Stepwise swaps in an antibody Fv against a DUF4177 domain-containing protein

The target is a DUF4177 domain-containing protein from a Dehalococcoidia bacterium.

Target sequence: MSERIRWEYARVVVSGMEQPIVANFSHQPEDDREYGTNDLAEALRDLGDAGWEMVSDTRVENWVGTQLVFREMLYFKRPRQDDG

Starting Fv, numbered sequentially along each chain: VH: DVQLQESGPSLVKPSQTLSLTCSVTGDLVDFSYWSWIRKFPGNRLEYMGYVDYDGNTAYNPSLKSRISITRDTSKNQYYLDLNSVTTEDTATYYCANGEGVYWGQGTLVTVSA VL: DIVLTQSPATLSVTPGNSVSLSCRASQSISKFLHWYQQKSHESPRLLIKYASERASGIPSRFRGRGRGTRFRLSINSVETEDFGMYFCQQRYKKHRTFGGGTKLEIK

Backbone model:
Amino acid sequence: MSERIRWEYARVVVSGMEQPIVANFSHQPEDDREYGTNDLAEALRDLGDAGWEMVSDTRVENWVGTQLVFREMLYFKRPRQDDG
Amino acid sequence: DVQLQESGPSLVKPSQTLSLTCSVTGDLVDFSYWSWIRKFPGNRLEYMGYVDYDGNTAYNPSLKSRISITRDTSKNQYYLDLNSVTTEDTATYYCANGEGVYWGQGTLVTVSA
Amino acid sequence: DIVLTQSPATLSVTPGNSVSLSCRASQSISKFLHWYQQKSHESPRLLIKYASERASGIPSRFRGRGRGTRFRLSINSVETEDFGMYFCQQRYKKHRTFGGGTKLEIK
């Protein structure tokens, strides 16, 4: 039996033009970070450079009067690091 | 257009719990994150904490033992509870969206015997 | 806590002249600094996001710059409506903190 891979997860939340992009980390929540509304590419570069692989993309929408509100969650994983 | 409005008592006795409501129109409480901020006499601002898209919270460490921020998505409201208040908690309390673009008008809460 | 030190505490200016306000962070906060204006009896108004991005509806006479530990807010050709308090806020950590403020007043 081989050792099982242990995973850690991140998500990137996108919710509109006047909302920040937010990155959350399952094992380092102190590293949670926001990005400017138009900085999705920067967020994706940071995660890619840190070894995160995208595994899911989920979108929820609703209406307030004629205004569309949404949030989109991009989920990522990477193997946990053995650092003690 | 997003609007926030604080409501609650203007006077609270020491040792009691300060409870405030923020009513949100023009957005949905579960589609953004929402903050409480207070302004002390002397023009000092203090960030108290937020509740996020999923109901998770982050609090000012100096308040962590006394503060609770919650929400009710069916009423489109979120709340501040601050336990065991003292006169040092006298301030104008603001609700704001997470990025700080939209703010309520503020409500003065006085803590006095 | 990340401490933000604003200077000067008070800045007197004749309308039409330009000013620069300073905010210094106790550690690097990258670009994660907002600037707010607050006039008497009003709620704070977001001016600058992420060091240099003007918030929607903010006049171009307001300009932000800086990175790391040193940040500045410039106001070109100050107008009478600009007098009031100015606060910086860091958003690098989940626990946001504010600077002590700079009062902009008429000379």
């Amino acid at each position: 039996m081989s050792e099982r891979i242990r995973w850690e997860y991140a998500r990137v939340v996108v919710s509109g033009m006047e909302q920040p992009i937010v990155a959350n980390f399952s094992h380092q929540p102190e590293d949670d970070r926001e990005y400017g509304t138009n900085d999705l590419a920067e967020a994706l570069r940071d995660l890619g450079d840190a070894g995160w692989e995208m595994v899911s993309d989920t979108r929820v929408e609703n209406w307030v009067g004629t205004q569309l509100v949404f949030r989109e969650m991009l989920y990522f994983k990477r193997p946990r690091q053995d650092d003690g | 257009d997003v609007q926030l409005q604080e409501s609650g008592p203007s006077l609270v006795k020491p040792s009691q719990t300060l409870s405030l409501t923020c009513s949100v129109t023009g957005d949905l409480v579960d589609f953004s994150y929402w903050s409480w901020i207070r302004k002390f006499p002397g023009n000092r601002l203090e960030y108290m904490g937020y509740v996020d898209y999923d109901g998770n919270t982050a609090y000012n460490p100096s308040l962590k033992s006394r503060i609770s921020i919650t929400r009710d998505t069916s009423k489109n409201q979120y709340y501040l509870d601050l336990n065991s208040v003292t006169t040092e908690d006298t301030a104008t309390y603001y609700c704001a969206n997470g990025e700080g673009v939209y703010w309520g008008q503020g409500t003065l809460v006085t803590v006095s015997a | 806590d990340i401490v933000l030190t604003q200077s000067p505490a008070t800045l007197s200016v004749t309308p039409g002249n330009s000013v620069s306000l300073s905010c210094r962070a106790s550690q690097s906060i990258s670009k994660f600094l907002h600037w707010y204006q607050q006039k008497s009896h009003e709620s704070p108004r977001l001016l600058i996001k992420y060091a240099s991005e003007r918030a929607s509806g903010i006049p171009s006479r307001f300009r932000g710059r800086g990175r790391g530990t040193r940040f500045r807010l410039s106001i070109n050709s100050v107008e009478t409506e600009d007098f009031g308090m100015y606060f910086c806020q860091q958003r690098y950590k989940k626990h946001r903190t504010f600077g002590g403020g700079t009062k902009l007043e008429i000379k």

All structures and outcomes here come from computation, not from experiment.

1. Carrying light-chain R91->D, the binder is predicted to fall far short of the starting design. R91 in CDR-L3 forms a salt bridge with target E34, whereas the variant cannot be placed reliably on the target. Repulsion between two carboxylates is a plausible cause.

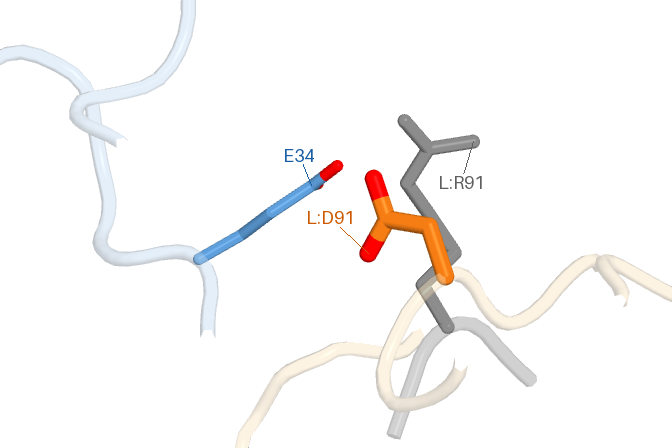
Light-chain R91->D beside target E34, with the old side chain gray, the new one orange and the target blue. The close-ups each come from a single predicted structure, whose polar contacts are dashed; the description keeps to bonds found in a majority of the models.

2. Modelling heavy-chain Y33->R suggests essentially unchanged binding, and the swap is not kept. The CDR-H1 tyrosine contacts target P20 and V22 and hydrogen-bonds to E34. Arginine loses P20 but keeps V22, pairs with E34 and makes a backbone hydrogen bond to Q19, apparently an even trade.

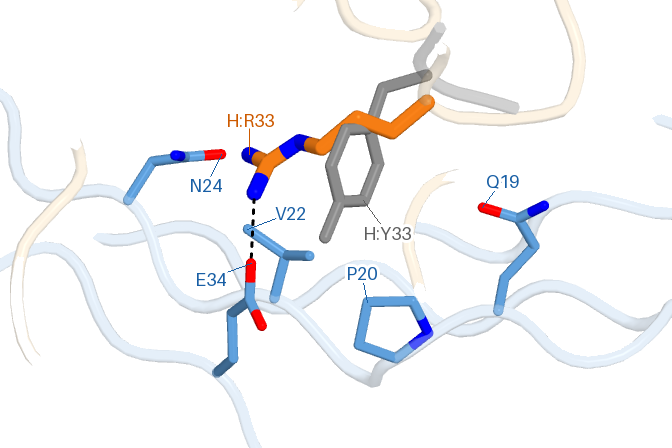
Heavy-chain Y33->R with target Q19, P20, V22 and E34.

3. Heavy-chain F31->L is expected to make the binder hold less tightly. F31 in CDR-H1 lies against target V60, E61, N62, V69, F70 and R71, and leucine misses E61 and N62. A branched side chain probably fits this strand surface less well than a flat phenyl ring.

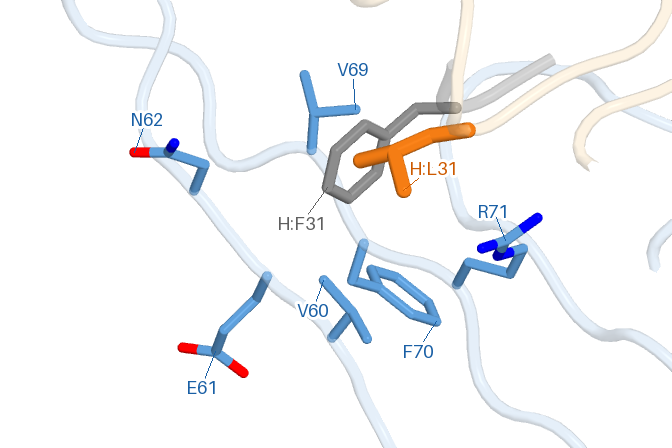
Heavy-chain F31->L with target V60, E61, N62, V69 and R71.

4. Heavy-chain D27->Y + S32->I + Y53->F ranks below the starting design in predicted binding. In CDR-H1, Y27 gains contacts with target G16, M17 and V69, while I32 replaces a hydrogen bond to target Q19 with packing. In CDR-H2, F53 keeps target V13 and R71 and adds R11. The lost bond may matter, but no swap is isolated.

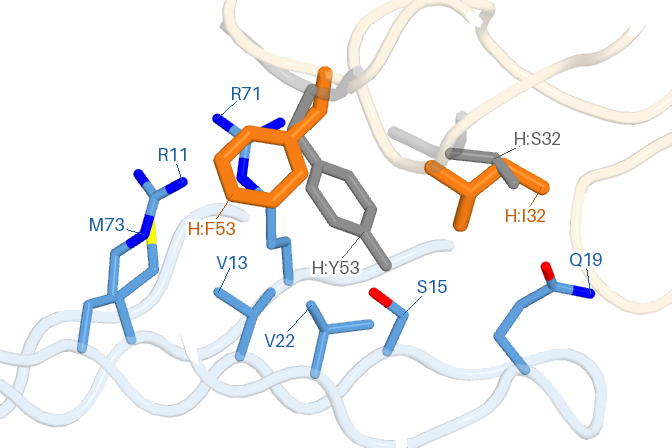
Heavy-chain Y53->F + S32->I with target R11, V13, Q19 and R71.

5. With heavy-chain E99->L, predicted binding is enhanced, and this becomes the best design so far. The CDR-H3 glutamate touches target P20 but sits near the like charge of E18. Leucine rests against both, so it probably relieves repulsion while adding nonpolar contact.

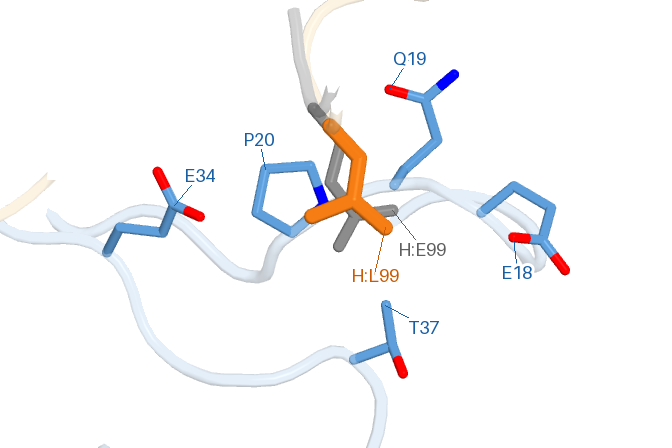
Heavy-chain E99->L with target E18, Q19 and P20.

6. Between the best design so far and heavy-chain F31->R + Y33->E + Y53->D, the former is by far the better predicted binder. D53 forms salt bridges with target R11 and R71, but R31 lies near target R71 and E33 near target E34. These like-charge pairs and the lost aromatic packing probably outweigh the new bridges.

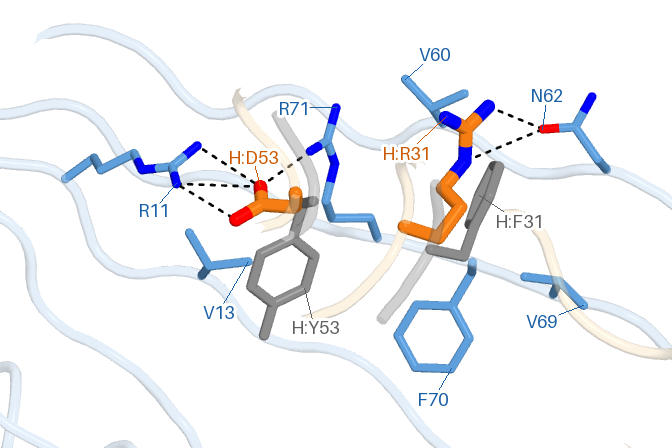
Heavy-chain F31->R + Y53->D with target R11, N62 and R71.

7. Carrying heavy-chain S32->G + Y33->L + A58->G, the binder is predicted to outperform the best design so far, and all three swaps are kept. Position 32 gives up its hydrogen bond to target Q19, while position 33 exchanges contact with target V22 for a backbone bond to Q19. Position 58 in CDR-H2 has no lasting contact either way. Heavy-chain F31 gains a backbone bond to target S15, and heavy-chain D52 a salt bridge to target R11, although other bridges disappear. Smaller side chains may let CDR-H1 settle differently.

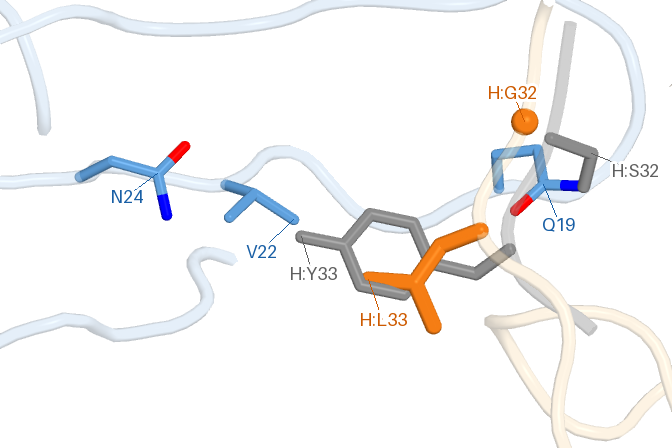
Heavy-chain Y33->L + S32->G with target Q19, V22 and N24.

8. Modelling heavy-chain Y53->G + light-chain K93->G + light-chain R96->K suggests better binding, and the set is carried forward. G53 gives up packing against target V13, R71 and M73. In CDR-L3, G93 only grazes target D32, and K96 preserves the bridge to target E34. Heavy-chain D54 regains its bridge to target R71 and heavy-chain L33 reaches target V22, but heavy-chain F31 loses several contacts. These mixed changes do not clearly explain the gain.

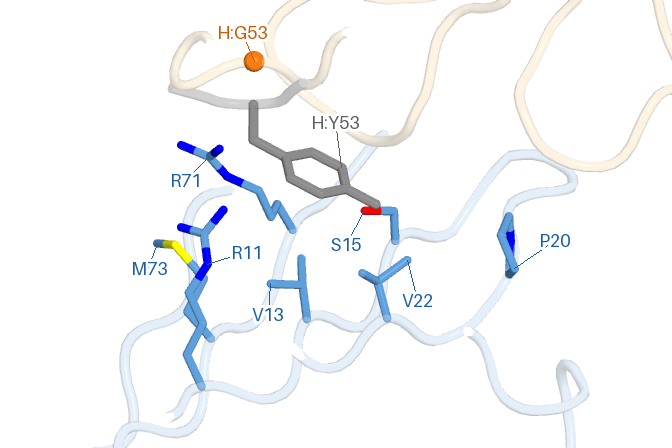
Heavy-chain Y53->G with target V13, R71 and M73.

9. Heavy-chain L33->Y + heavy-chain L99->I + light-chain R91->S is expected to loosen binding. Y33 hydrogen-bonds to target E34, but S91 loses the salt bridge there. I99 also gives up most of leucine's packing against target E18, Q19, P20 and T37. Either loss could account for the decline.

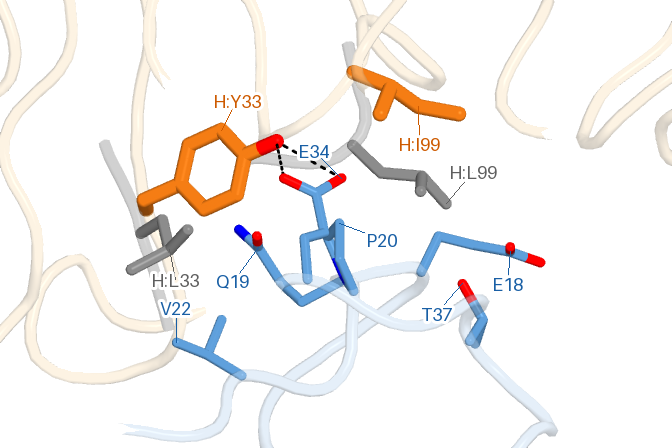
Heavy-chain L33->Y + L99->I with target E18, P20, E34 and T37.

10. Heavy-chain L28->Y + D30->E + G32->T ranks far below the best design so far in predicted binding. Within CDR-H1, Y28 adds target W63, and E30 keeps the backbone bond to target R71. T32 bonds to target Q19 instead of S15, while heavy-chain L33 and N97 lose their bonds to target Q19 and E18. Threonine may crowd this target loop.

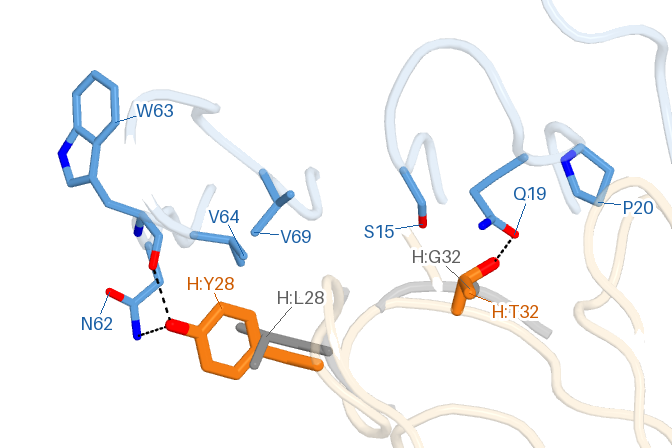
Heavy-chain L28->Y + G32->T with target S15, Q19, W63 and V64.

11. With heavy-chain G26->D + light-chain F32->I + light-chain K96->L, predicted binding is greatly diminished. Position 26 in CDR-H1 stays peripheral. I32 in CDR-L1 loses the ring's packing against target E34 and Y35, and L96 cannot form a salt bridge to E34. The damage probably centres on this acidic site.

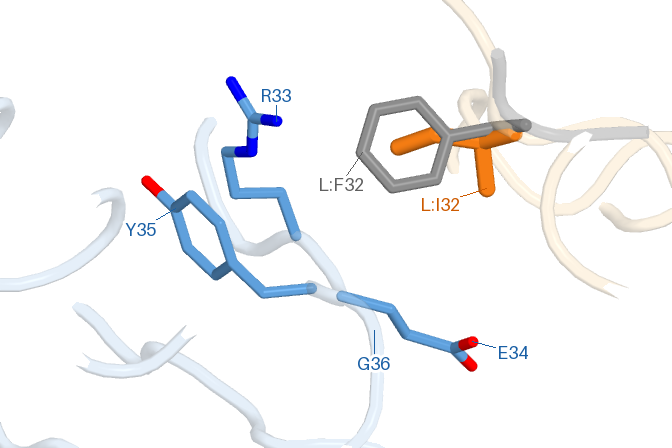
Light-chain F32->I with target R33, E34, Y35 and G36.

12. Between the best design so far and heavy-chain N97->H + light-chain E53->T + light-chain K94->F, the prediction strongly favors the former. H97 in CDR-H3 bonds to target Q19 instead of the E18 backbone, and T53 in CDR-L2 loses a marginal contact with target N38. F94 loses lysine's bond to the target P29 backbone and most contact with D32, a polar site that probably suits an amine better.

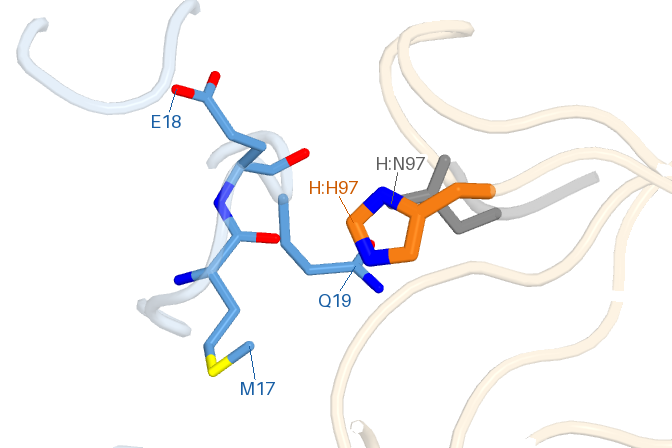
Heavy-chain N97->H with target M17, E18 and Q19.

13. Carrying heavy-chain N56->R, the binder is predicted to roughly match the best design so far, which is retained. The CDR-H2 asparagine hardly reaches the target. Arginine contacts target N24 and pairs with D32, but also approaches R11, so attraction and repulsion may cancel.

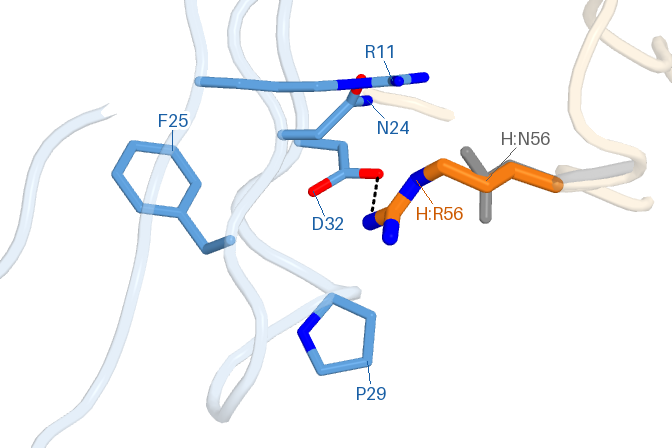
Heavy-chain N56->R with target R11, N24 and D32.

14. Modelling heavy-chain F31->Y + D54->Y + L99->F suggests much poorer binding. Y31 hydrogen-bonds to target N62 but leaves V60, while F99 keeps leucine's contacts and adds target G36. Y54 replaces salt bridges to target R11 and R71 with packing, and heavy-chain D52 loses its bridge too. Lost charge pairing is a likely contributor.

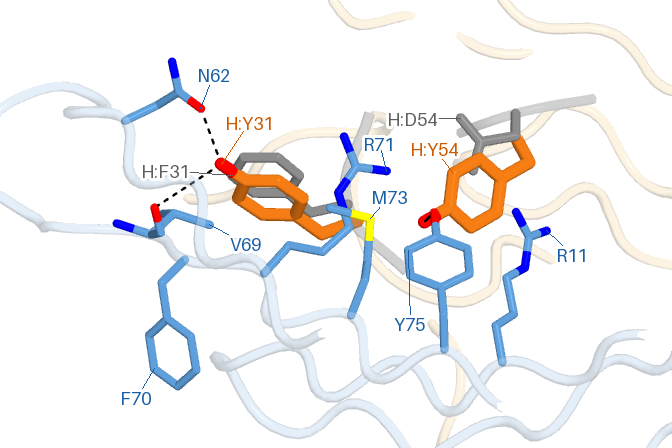
Heavy-chain F31->Y + D54->Y with target R11, N62, R71 and M73.

15. Heavy-chain L28->F + heavy-chain D54->W + light-chain K94->I is expected to make the binder hold far less tightly. F28 keeps target V64 but loses N62 and V69. W54 trades its salt bridges for contact with target R11 and M73, and I94 loses the bond to target P29. Nonpolar bulk seems a poor substitute for these polar interactions.

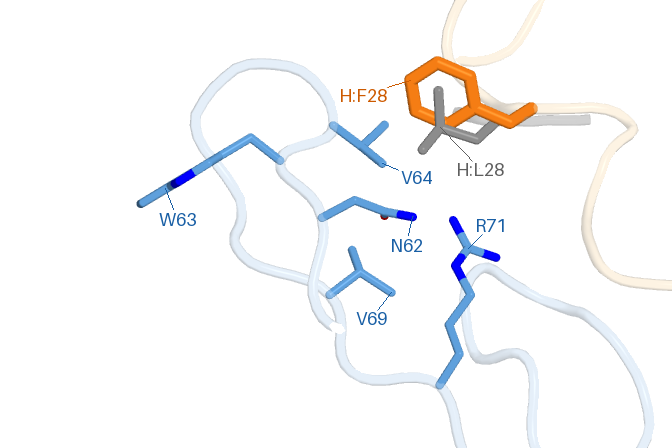
Heavy-chain L28->F with target N62, V64 and V69.

16. Heavy-chain F31->W + heavy-chain G32->L + light-chain K31->V ranks far below the best design so far in predicted binding. The replaced residues supply, respectively, packing around target V69, a backbone bond to target S15 and a CDR-L1 salt bridge to target D39. No reliable complex emerges for the variant, so crowding in CDR-H1 and lost charge pairing remain conjectures.

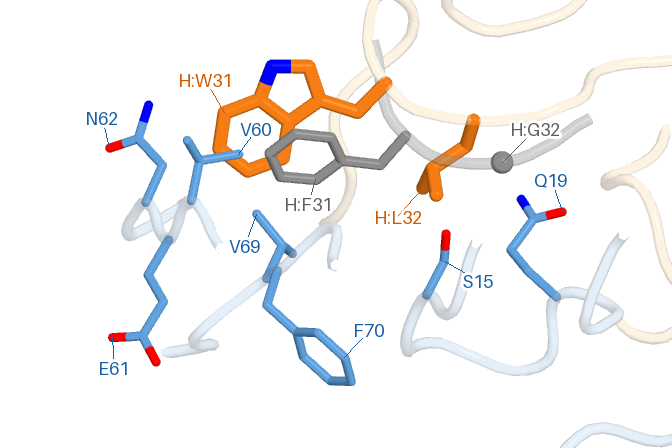
Heavy-chain F31->W + G32->L with target S15, Q19, V60 and V69.

17. Between the best design so far and heavy-chain F31->Y + G53->L + D54->L, the former is the better predicted binder. Y31 shifts away from target V60, V69 and F70. Both leucines touch target R11, but the salt bridges from heavy-chain positions 52 and 54 vanish. A new bridge from heavy-chain D27 to target R71 apparently does not compensate.

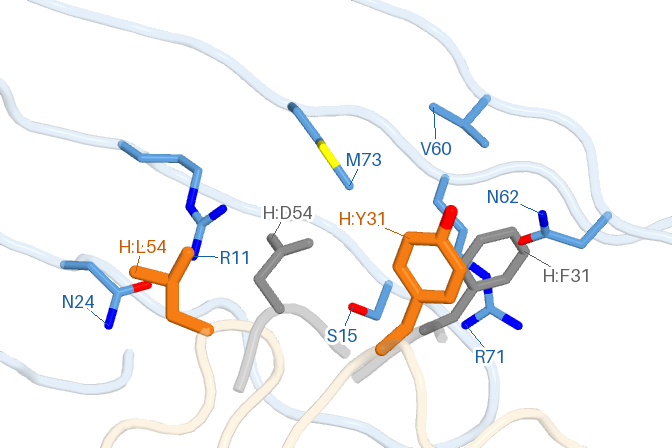
Heavy-chain F31->Y + D54->L with target R11, N24, N62 and R71.

The best design overall comes from step 8 and is predicted to bind far better than the start. It carries heavy-chain S32->G + Y33->L + Y53->G + A58->G + E99->L and light-chain K93->G + R96->K.

Final sequence: VH: DVQLQESGPSLVKPSQTLSLTCSVTGDLVDFGLWSWIRKFPGNRLEYMGYVDGDGNTGYNPSLKSRISITRDTSKNQYYLDLNSVTTEDTATYYCANGLGVYWGQGTLVTVSA VL: DIVLTQSPATLSVTPGNSVSLSCRASQSISKFLHWYQQKSHESPRLLIKYASERASGIPSRFRGRGRGTRFRLSINSVETEDFGMYFCQQRYGKHKTFGGGTKLEIK

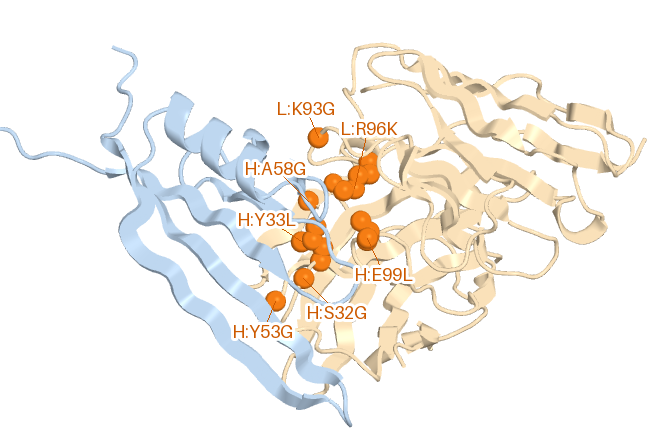
The final complex, with the target pale blue, the binder pale orange and side chains that differ from the start as orange spheres.

The predictions favor a binder that matches the target's charges patch by patch. On the light chain, this means basic residues at 91 and 96 for target E34, and lysines at 31 for target D39 and at 94 for target P29 and D32. Light-chain F32 and Y50 add aromatic contact around target E34 and Y35. On the heavy chain, aspartates at 52 and 54 meet the basic patch of target R11 and R71.

For packing, the predictions favor heavy-chain L28 and F31 against the target strands around V69, and leucine at heavy-chain 99 beside target E18 and P20, the only improvement traced to a single swap. Heavy-chain G32, L33 and N97 suit the target stretch from S15 to Q19 through hydrogen bonds involving the backbone.

The changes to avoid are like charges facing target E18, E34 or R71, hydrophobic replacements for salt-bridging residues, and extra bulk at heavy-chain 28, 31 or 32. Most of these preferences rest on combined swaps, so the share of each position remains an inference.